# Stepwise mutation of a minibinder against a sigma-70 region 2 domain

The target was an RNA polymerase sigma-70 region 2 domain-containing protein from Flavivirga rizhaonensis, and the sequence used may represent a single domain of it. The site lay along its C-terminal helices and adjoining loops, a surface of aromatic, basic and polar side chains.

Target sequence: MNNKIFSNKELMERVKRSDHKAYKLLYERLWESLYIKAFSMLGDKDLAKDVIQDIWISLWEGRSEIKNDNIEGYLMNAVRFKVYNEFRNLKYQNYLLS

Starting binder, 84 residues: MEKKFKSEEEKEEASKFLKKAAEFAKEAEEKGITSLAQFLSEELNEFADYVELITELLDYPNELSDEDKEIVEDLISFIEKFPQ

Structure prediction before any mutation:
């Protein structure tokens, strides 16, 4: 599949129909920007990798239920929520004790 | 390792954004918004910015007023009502 022929919206429509090649291509286009955002928030390379892996797994598993036409924005927002979950489990106890 | 705001202006800006997030969450509850997918789909992009702010503020527990601490706790409770 030629990477430059299809928009991200078109790739996501194919992903909704379980197209593994479209999923791989979408991942290849977007993973680095998502990783950079996750790392900027977490400061930890291994945690950022885990967040990105979870996001892409969740995208595939929930693909038929996603209504958002802006997949780039959807995934960037998902990064913020996943990082919140990581930090809540690590930091909220200390926050409450202050 | 707790963080401190660099200036009073930075502290005031964070407090203003927290109050906006609280108003947004109250409106979302009144509208019956009940899913993360609904949050991510449209008018809720702004709330992802608020979630990012809450995440950062967990490192600033002694820099927030009692009122702002309560807002953070209420927002965390609001976020956790939604299945992931």
């Amino acid at each position: 599949m030629n990477n430059k022929i299809f928009s991200n919206k078109e790739l996501m429509e194919r992903v909704k129909r379980s197209d593994h090649k479209a999923y791989k291509l979408l991942y290849e286009r977007l993973w680095e920007s998502l990783y950079i955002k996750a790392f900027s928030m977490l400061g930890d390379k291994d945690l950022a990798k885990d967040v990105i892996q979870d996001i892409w797994i969740s995208l595939w598993e929930g693909r038929s239920e996603i209504k958002n036409d802006n997949i780039e924005g959807y995934l960037m927002n998902a990064v913020r929520f996943k990082v919140y979950n990581e930090f809540r489990n690590l930091k909220y106890q200390n926050y409450l004790l202050s | 390792m707790e963080k401190k705001f660099k200036s009073e202006e930075e502290k005031e800006e964070a407090s203003k954004f927290l109050k906006k997030a609280a108003e947004f969450a109250k409106e979302a509850e009144e509208k019956g918004i009940t899913s993360l997918a609904q949050f991510l789909s449209e008018e809720l992009n702004e709330f992802a910015d608020y979630v990012e702010l809450i995440t950062e503020l967990l490192d600033y527990p002694n820099e927030l007023s009692d009122e702002d601490k309560e807002i953070v706790e209420d927002l965390i409770s609001f976020i956790e009502k939604f299945p992931q």

Nothing was tested at the bench, and all structures and effects on binding are model predictions. Each step mutated the best design so far, called the reference, and was compared with it. All mutations were in the binder.

## 1. L40P

Binder L40, in the loop before helix 2, only grazed target N68. The L40P variant was predicted to bind much more strongly and became the reference.

P40 was equally peripheral. Binder N45 switched its hydrogen bond from target N77 to R80, while binder E52 left target K37 and M41 and engaged Y84. The proline's own contacts did not explain the gain, but its rigid backbone may have favored a suitable loop shape.

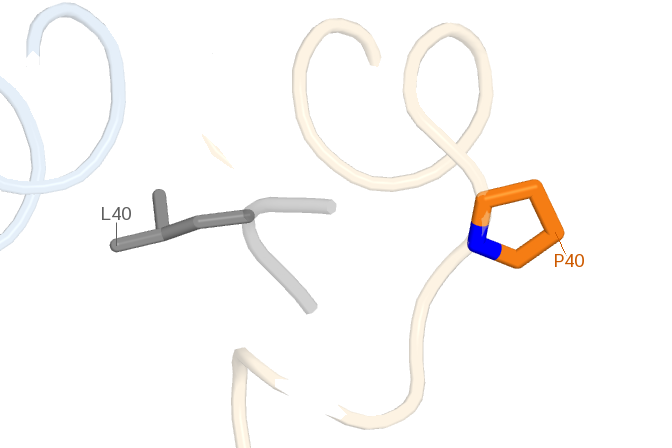
L40P, with the old binder overlaid on the new pose and no target residue near enough to draw; close-ups show old side chains in gray, new ones in orange and target residues in blue. In every panel, a dashed line is a polar contact in that particular model; the discussion ignores those that don't recur across predictions.

## 2. E80D

Binder E80, in helix 3, formed a salt bridge with target R88. The predicted outcome of E80D was a gain in binding, and the mutation was carried forward.

D80 kept the bridge and added a hydrogen bond to target Y84, which binder E52 released. Binder N45 returned to target N77, and binder L44 and V72 met target F81 and Y95, respectively. A shorter side chain may have let helix 3 settle more comfortably against the target.

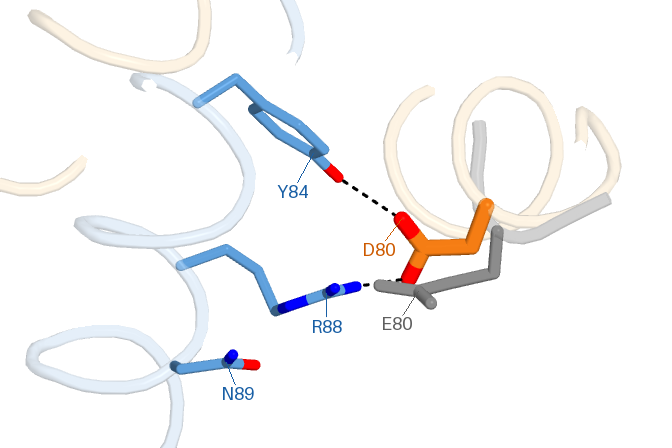
E80D beside target Y84, R88 and N89.

## 3. E73L and D80E

In binder helix 3, E73 rested against target L96, and D80 bonded to target Y84 and R88. Predicted binding by the double variant fell far below that of the reference, which was retained.

L73 lay against target Y92 and Y95, and E80 kept both polar bonds, so the contacts offered little explanation. Undoing step 2 probably contributed, although the leucine's share could not be separated.

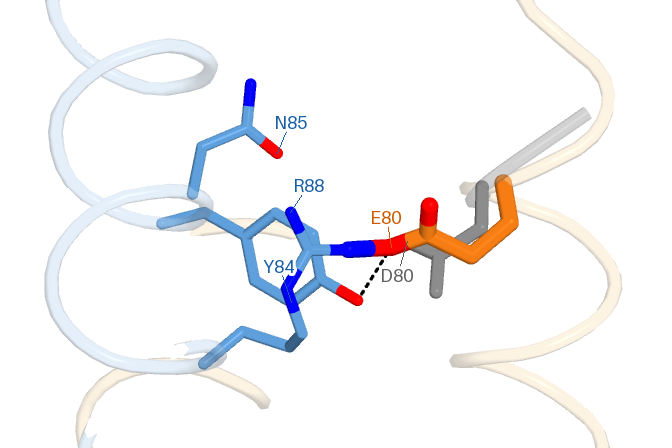
D80E beside target Y84, N85 and R88.

## 4. S41E and A48I

In binder helix 2, S41 hydrogen-bonded to target N68 and D69, and A48 touched target N77 and R80. The S41E/A48I variant was predicted to bind more strongly and became the reference.

E41 lay against target N68 and N70, hydrogen-bonding to the latter, while I48 extended to target F81. Binder L36 also gained target Y74 and A78, though a few contacts elsewhere were lost. The larger side chains may have filled the interface better, but neither could be credited alone.

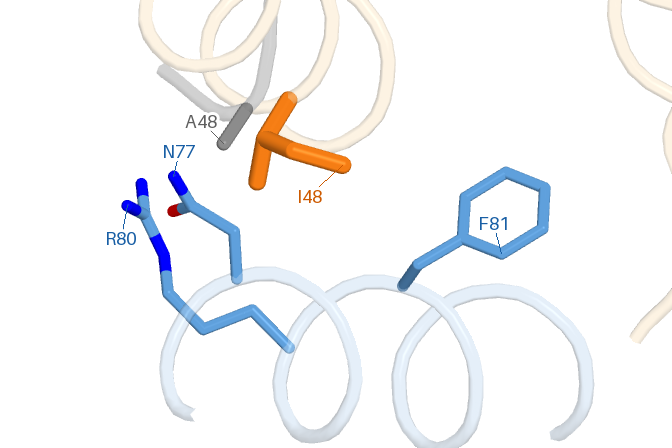
A48I beside target N77, R80 and F81.

## 5. I79M

Binder I79, in helix 3, contacted target F81 and R88. The modelled outcome of I79M was no real change in binding, and the reference stood.

M79 kept R88 but lost F81. That contact may have been dispensable because several other binder residues also covered the ring.

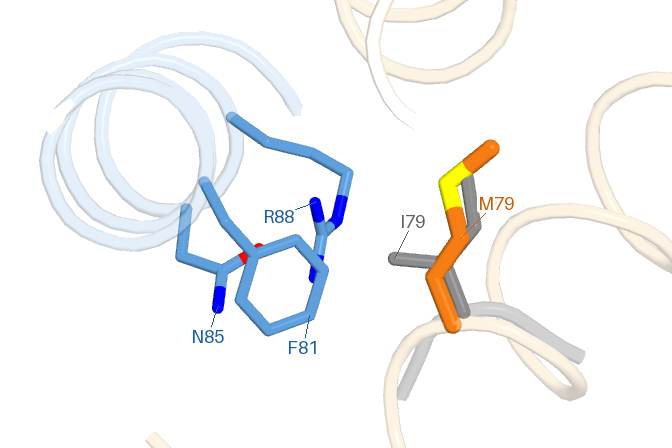
I79M beside target F81, N85 and R88.

## 6. I48Q

Binder I48 sat against target N77, R80 and F81. Predicted binding by the I48Q variant resembled that of the reference, and the mutation was not kept.

Q48 reached the same residues. This partly polar patch apparently accepted an amide as readily as a branched hydrocarbon.

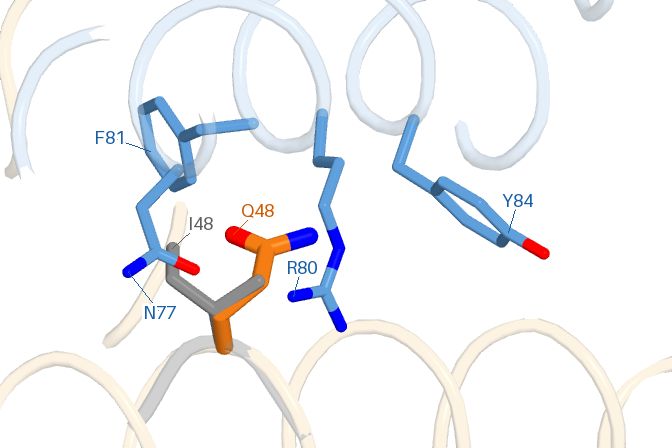
I48Q beside target N77, R80, F81 and Y84.

## 7. E52T and E73L

Binder E52, in helix 2, formed a salt bridge with target R80 and leaned on Y84, while binder E73 only brushed target Y92 and Y95. The double variant was predicted to bind less strongly and was discarded.

T52 still touched target Y84 but no longer bonded to R80, and L73 settled against target Y92. The lost bond was a plausible cause, although E73L had also appeared in the weakened variant of step 3.

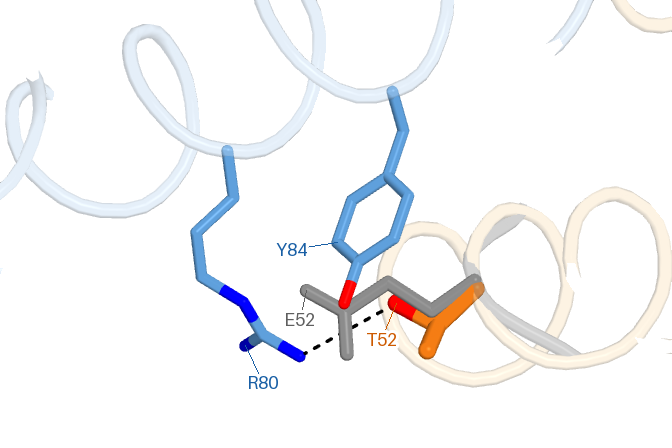
E52T beside target R80 and Y84.

## 8. N45I and E52Q

In binder helix 2, N45 hydrogen-bonded to target N77, and E52 engaged target R80 and Y84. The computed outcome of N45I with E52Q was essentially unchanged binding, so the reference remained.

I45 scarcely reached target N77, whereas Q52 hydrogen-bonded to both target R80 and Y84. Unless the two effects cancelled, the bond to N77 was expendable and a long, neutral polar side chain could stand in for the glutamate.

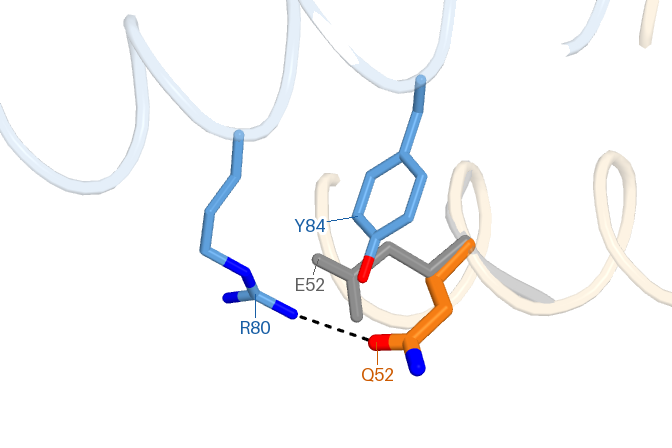
E52Q beside target R80 and Y84.

## 9. I48N

This step returned to binder I48 and its patch of target N77, R80 and F81. Modelled binding by the I48N variant was similar to that of the reference, which stayed in place.

N48 hydrogen-bonded to the side chain and backbone of target N77 and still touched R80 and F81. Binder Q84 gained a bond to target K82, while binder E41 lost target N68. The new hydrogen bonds may only have repaid the cost of taking polar groups out of water.

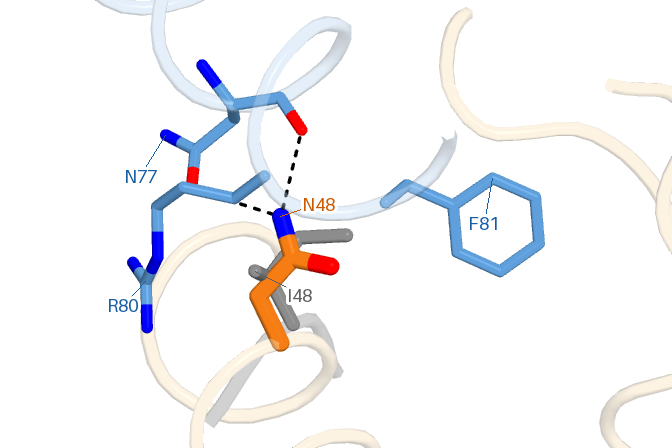
I48N beside target N77, R80 and F81.

## 10. L36K and A37L

In the loop before binder helix 2, L36 contacted target Y74, A78 and F81. Binder A37 touched target E65 and I66 and made a backbone-to-backbone hydrogen bond with K67. The L36K/A37L variant was expected to bind less strongly and was dropped.

K36 lost target Y74, while L37 kept the alanine's contacts and added target G62 and Y74. Binder T55 and I79 lost target Y84 and R88, respectively. Either a charge on a hydrophobic patch or extra bulk beside the target backbone could have been responsible.

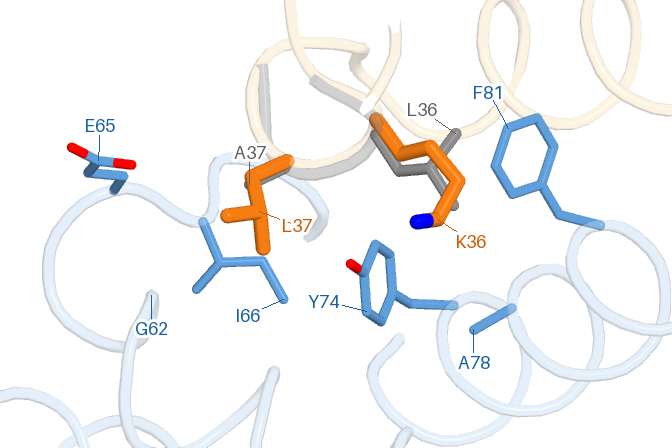
A37L and L36K beside target G62, E65, I66, Y74, A78 and F81.

## 11. V51A

Binder V51, in helix 2, rested on target F81. The predicted outcome of V51A was no appreciable change in binding, and the valine was retained.

A51 made no persistent target contact. Binder I48 picked up target Y84 as binder T55 lost it. The valine thus seemed to be another redundant contact around target F81.

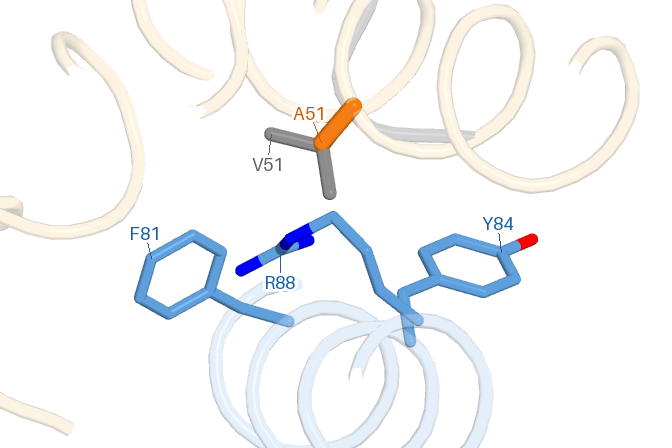
V51A beside target F81, Y84 and R88.

## 12. N45D and K69Q

Binder N45 hydrogen-bonded to target N77, and binder K69, in helix 3, lay just within reach of target Y95. Computed binding by the double variant was close to that of the reference, so neither mutation was adopted.

D45 preserved the hydrogen bond, and Q69 moved against target Y95. Both positions appeared tolerant of a change in charge, at least in combination.

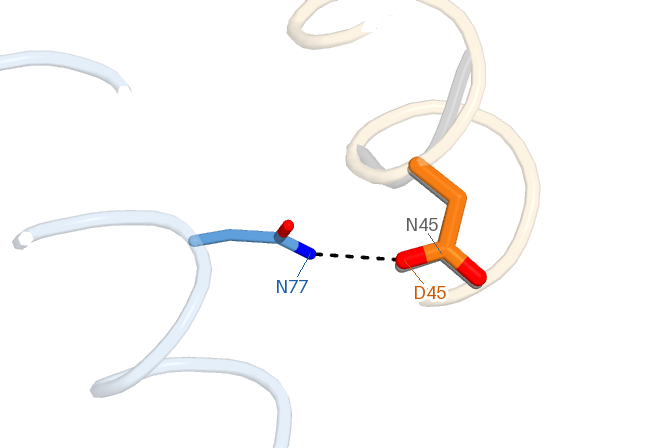
N45D beside target N77.

## 13. L36Y and A37L

Binder L36 covered target Y74, A78 and F81, and binder A37 lay along target E65, I66 and K67. The L36Y/A37L variant was predicted to bind far less strongly and was set aside.

Y36 kept target A78 and F81, and both new residues made hydrogen bonds involving backbone atoms with target Y74. L37 reached target G62 but lost E65 and the backbone pairing with K67. The two enlarged side chains may have pushed the loop out of position. A37L was shared with step 10 but was never tested alone.

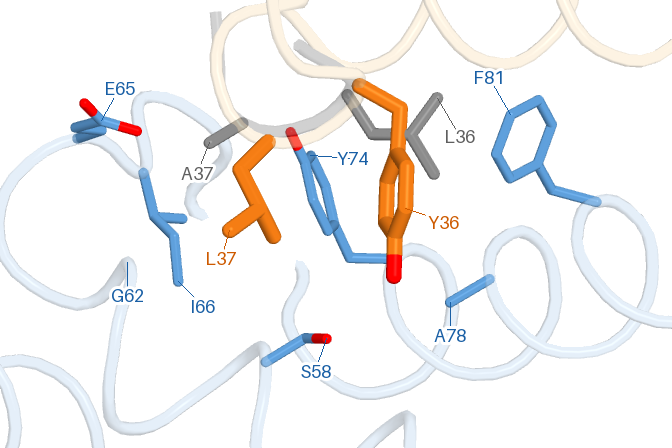
A37L and L36Y beside target S58, G62, E65, I66, Y74, A78 and F81.

## 14. E41S and I48P

Binder E41 engaged target N68 and N70, and binder I48 lay on target N77, R80 and F81. The modelled outcome of E41S with I48P was a large loss of binding, and the reference was kept.

S41 made only glancing contact, and P48 lost target F81. Binder A37, L44 and N45 also lost contacts, while binder E52 shifted toward target K37 and M41. Proline lacks the backbone NH that a helix needs and may have distorted helix 2, though the return to serine could also have contributed.

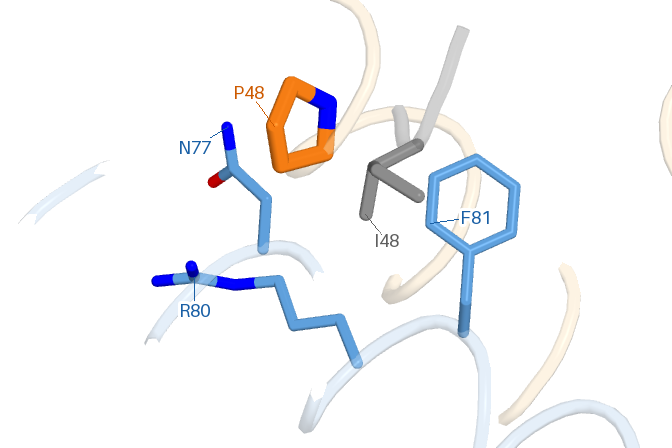
I48P beside target N77, R80 and F81.

## 15. A37H and L58R

Binder A37 adjoined target E65, I66 and K67, while binder L58, in helix 2, nestled among target R88, K91, Y92 and Y95. Predicted binding by the double variant trailed that of the reference by a wide margin, and it was discarded.

H37 preserved the alanine's contacts, but R58 only skimmed target R88 and Y92. Binder P61 lost target Y95 and S98, and binder I76 lost target R88. This pattern suggested that the arginine was repelled by its basic neighbors, although a cost from the histidine could not be excluded.

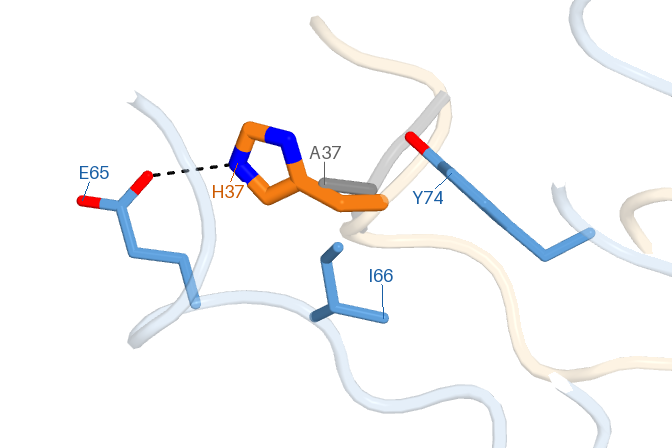
A37H beside target E65, I66 and Y74.

## 16. D80S and F82L

Binder D80 formed a salt bridge with target R88, and binder F82, in the C-terminal loop, touched target F81. The D80S/F82L variant was predicted to bind about as strongly as the reference and was not adopted.

S80 had no lasting target contact, L82 stayed on target F81, and binder L36 lost target Y74. The bridge therefore seemed dispensable, which suggested that the gain in step 2 owed more to shortening the side chain than to its polar bonds.

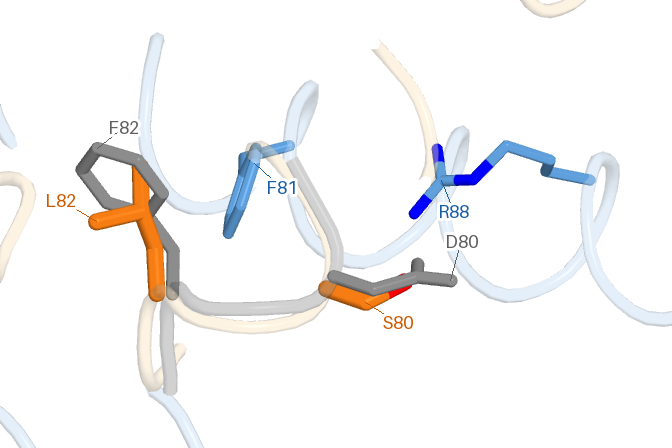
F82L and D80S beside target F81 and R88.

## 17. D49E

Binder D49, in helix 2, formed a salt bridge with target R80. The computed outcome of D49E was no real change in binding, and the aspartate stayed.

E49 scarcely met the arginine. The loss may have mattered little because binder E52 also paired with target R80.

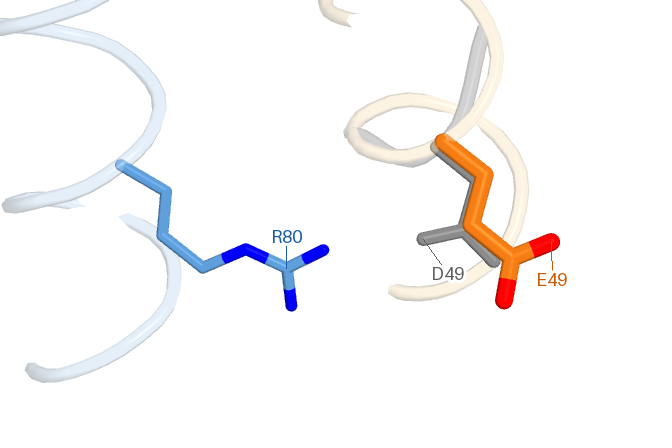
D49E beside target R80.

## 18. E41R

Binder E41 lay against target N68 and N70 and hydrogen-bonded to N70. Predicted binding by the E41R variant was comparable to that of the reference, which was unchanged.

R41 touched both asparagines and exchanged the hydrogen bond for a salt bridge with target D69. This polar loop apparently accommodated a long side chain of either charge.

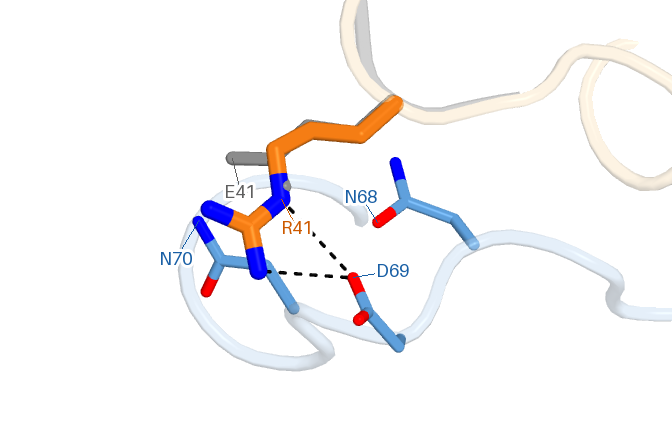
E41R beside target N68, D69 and N70.

## 19. I79N

Binder I79 bordered target F81 and R88. The I79N variant was expected to bind about as strongly as the reference and was not carried forward.

N79 made only faint contact with either residue, and binder T55 lost target Y84. Together with step 5, this suggested that packing at binder position 79 contributed little.

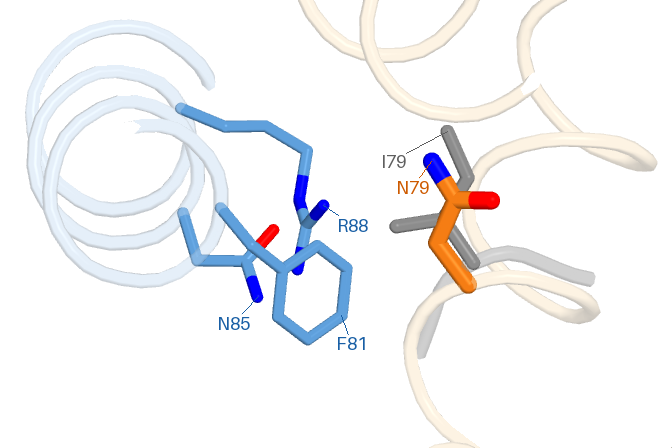
I79N beside target F81, N85 and R88.

## Final design

The best design was that of step 4, carrying L40P, S41E, A48I and E80D. It was predicted to bind far more strongly than the starting binder, and its interface was modelled with confidence.

Final sequence: MEKKFKSEEEKEEASKFLKKAAEFAKEAEEKGITSLAQFPEEELNEFIDYVELITELLDYPNELSDEDKEIVEDLISFIDKFPQ

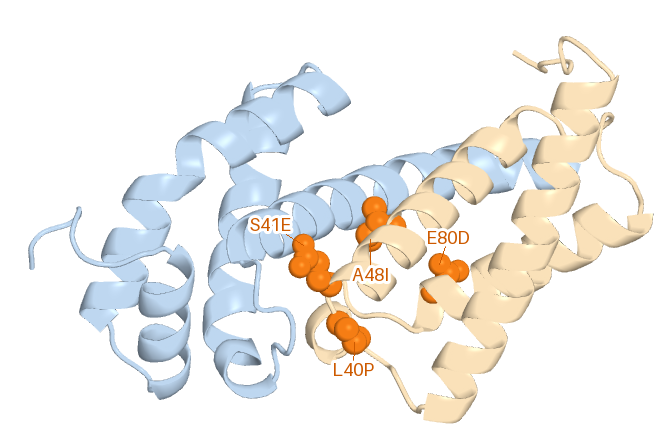
The final complex, with the target in pale blue, the binder in pale orange and side chains that differ from the start as orange spheres.

## What the predictions favor

The predictions favored a binder that laid helix 2 along the target from Y74 to Y95, with contacts flanking it on both sides. In the preceding binder loop, they favored proline at 40, leucine at 36 against target Y74, A78 and F81, and a small residue at 37, whose backbone paired with target K67. At the far end, they favored leucine at binder 58 among target R88, K91, Y92 and Y95. The preferences at 36, 37 and 58 rested on paired mutations.

Binder position 52 appeared to need a long polar side chain, E or Q, able to reach target R80, and position 80 a short one, D or S. Position 41 accepted E or R, and position 48 accepted I, Q or N. Individual contacts from binder 45, 49, 51 and 79 seemed expendable. Binder L44, F47, T55, E56, D59, P61 and I76 also lined the interface but were never mutated.

The changes to avoid, each seen only in double variants with weaker predicted binding, were proline at binder 48, arginine at 58, lysine or tyrosine at 36, bulky residues at 37, threonine at 52 and leucine at 73. Glutamate at binder 80 was also disfavored relative to aspartate.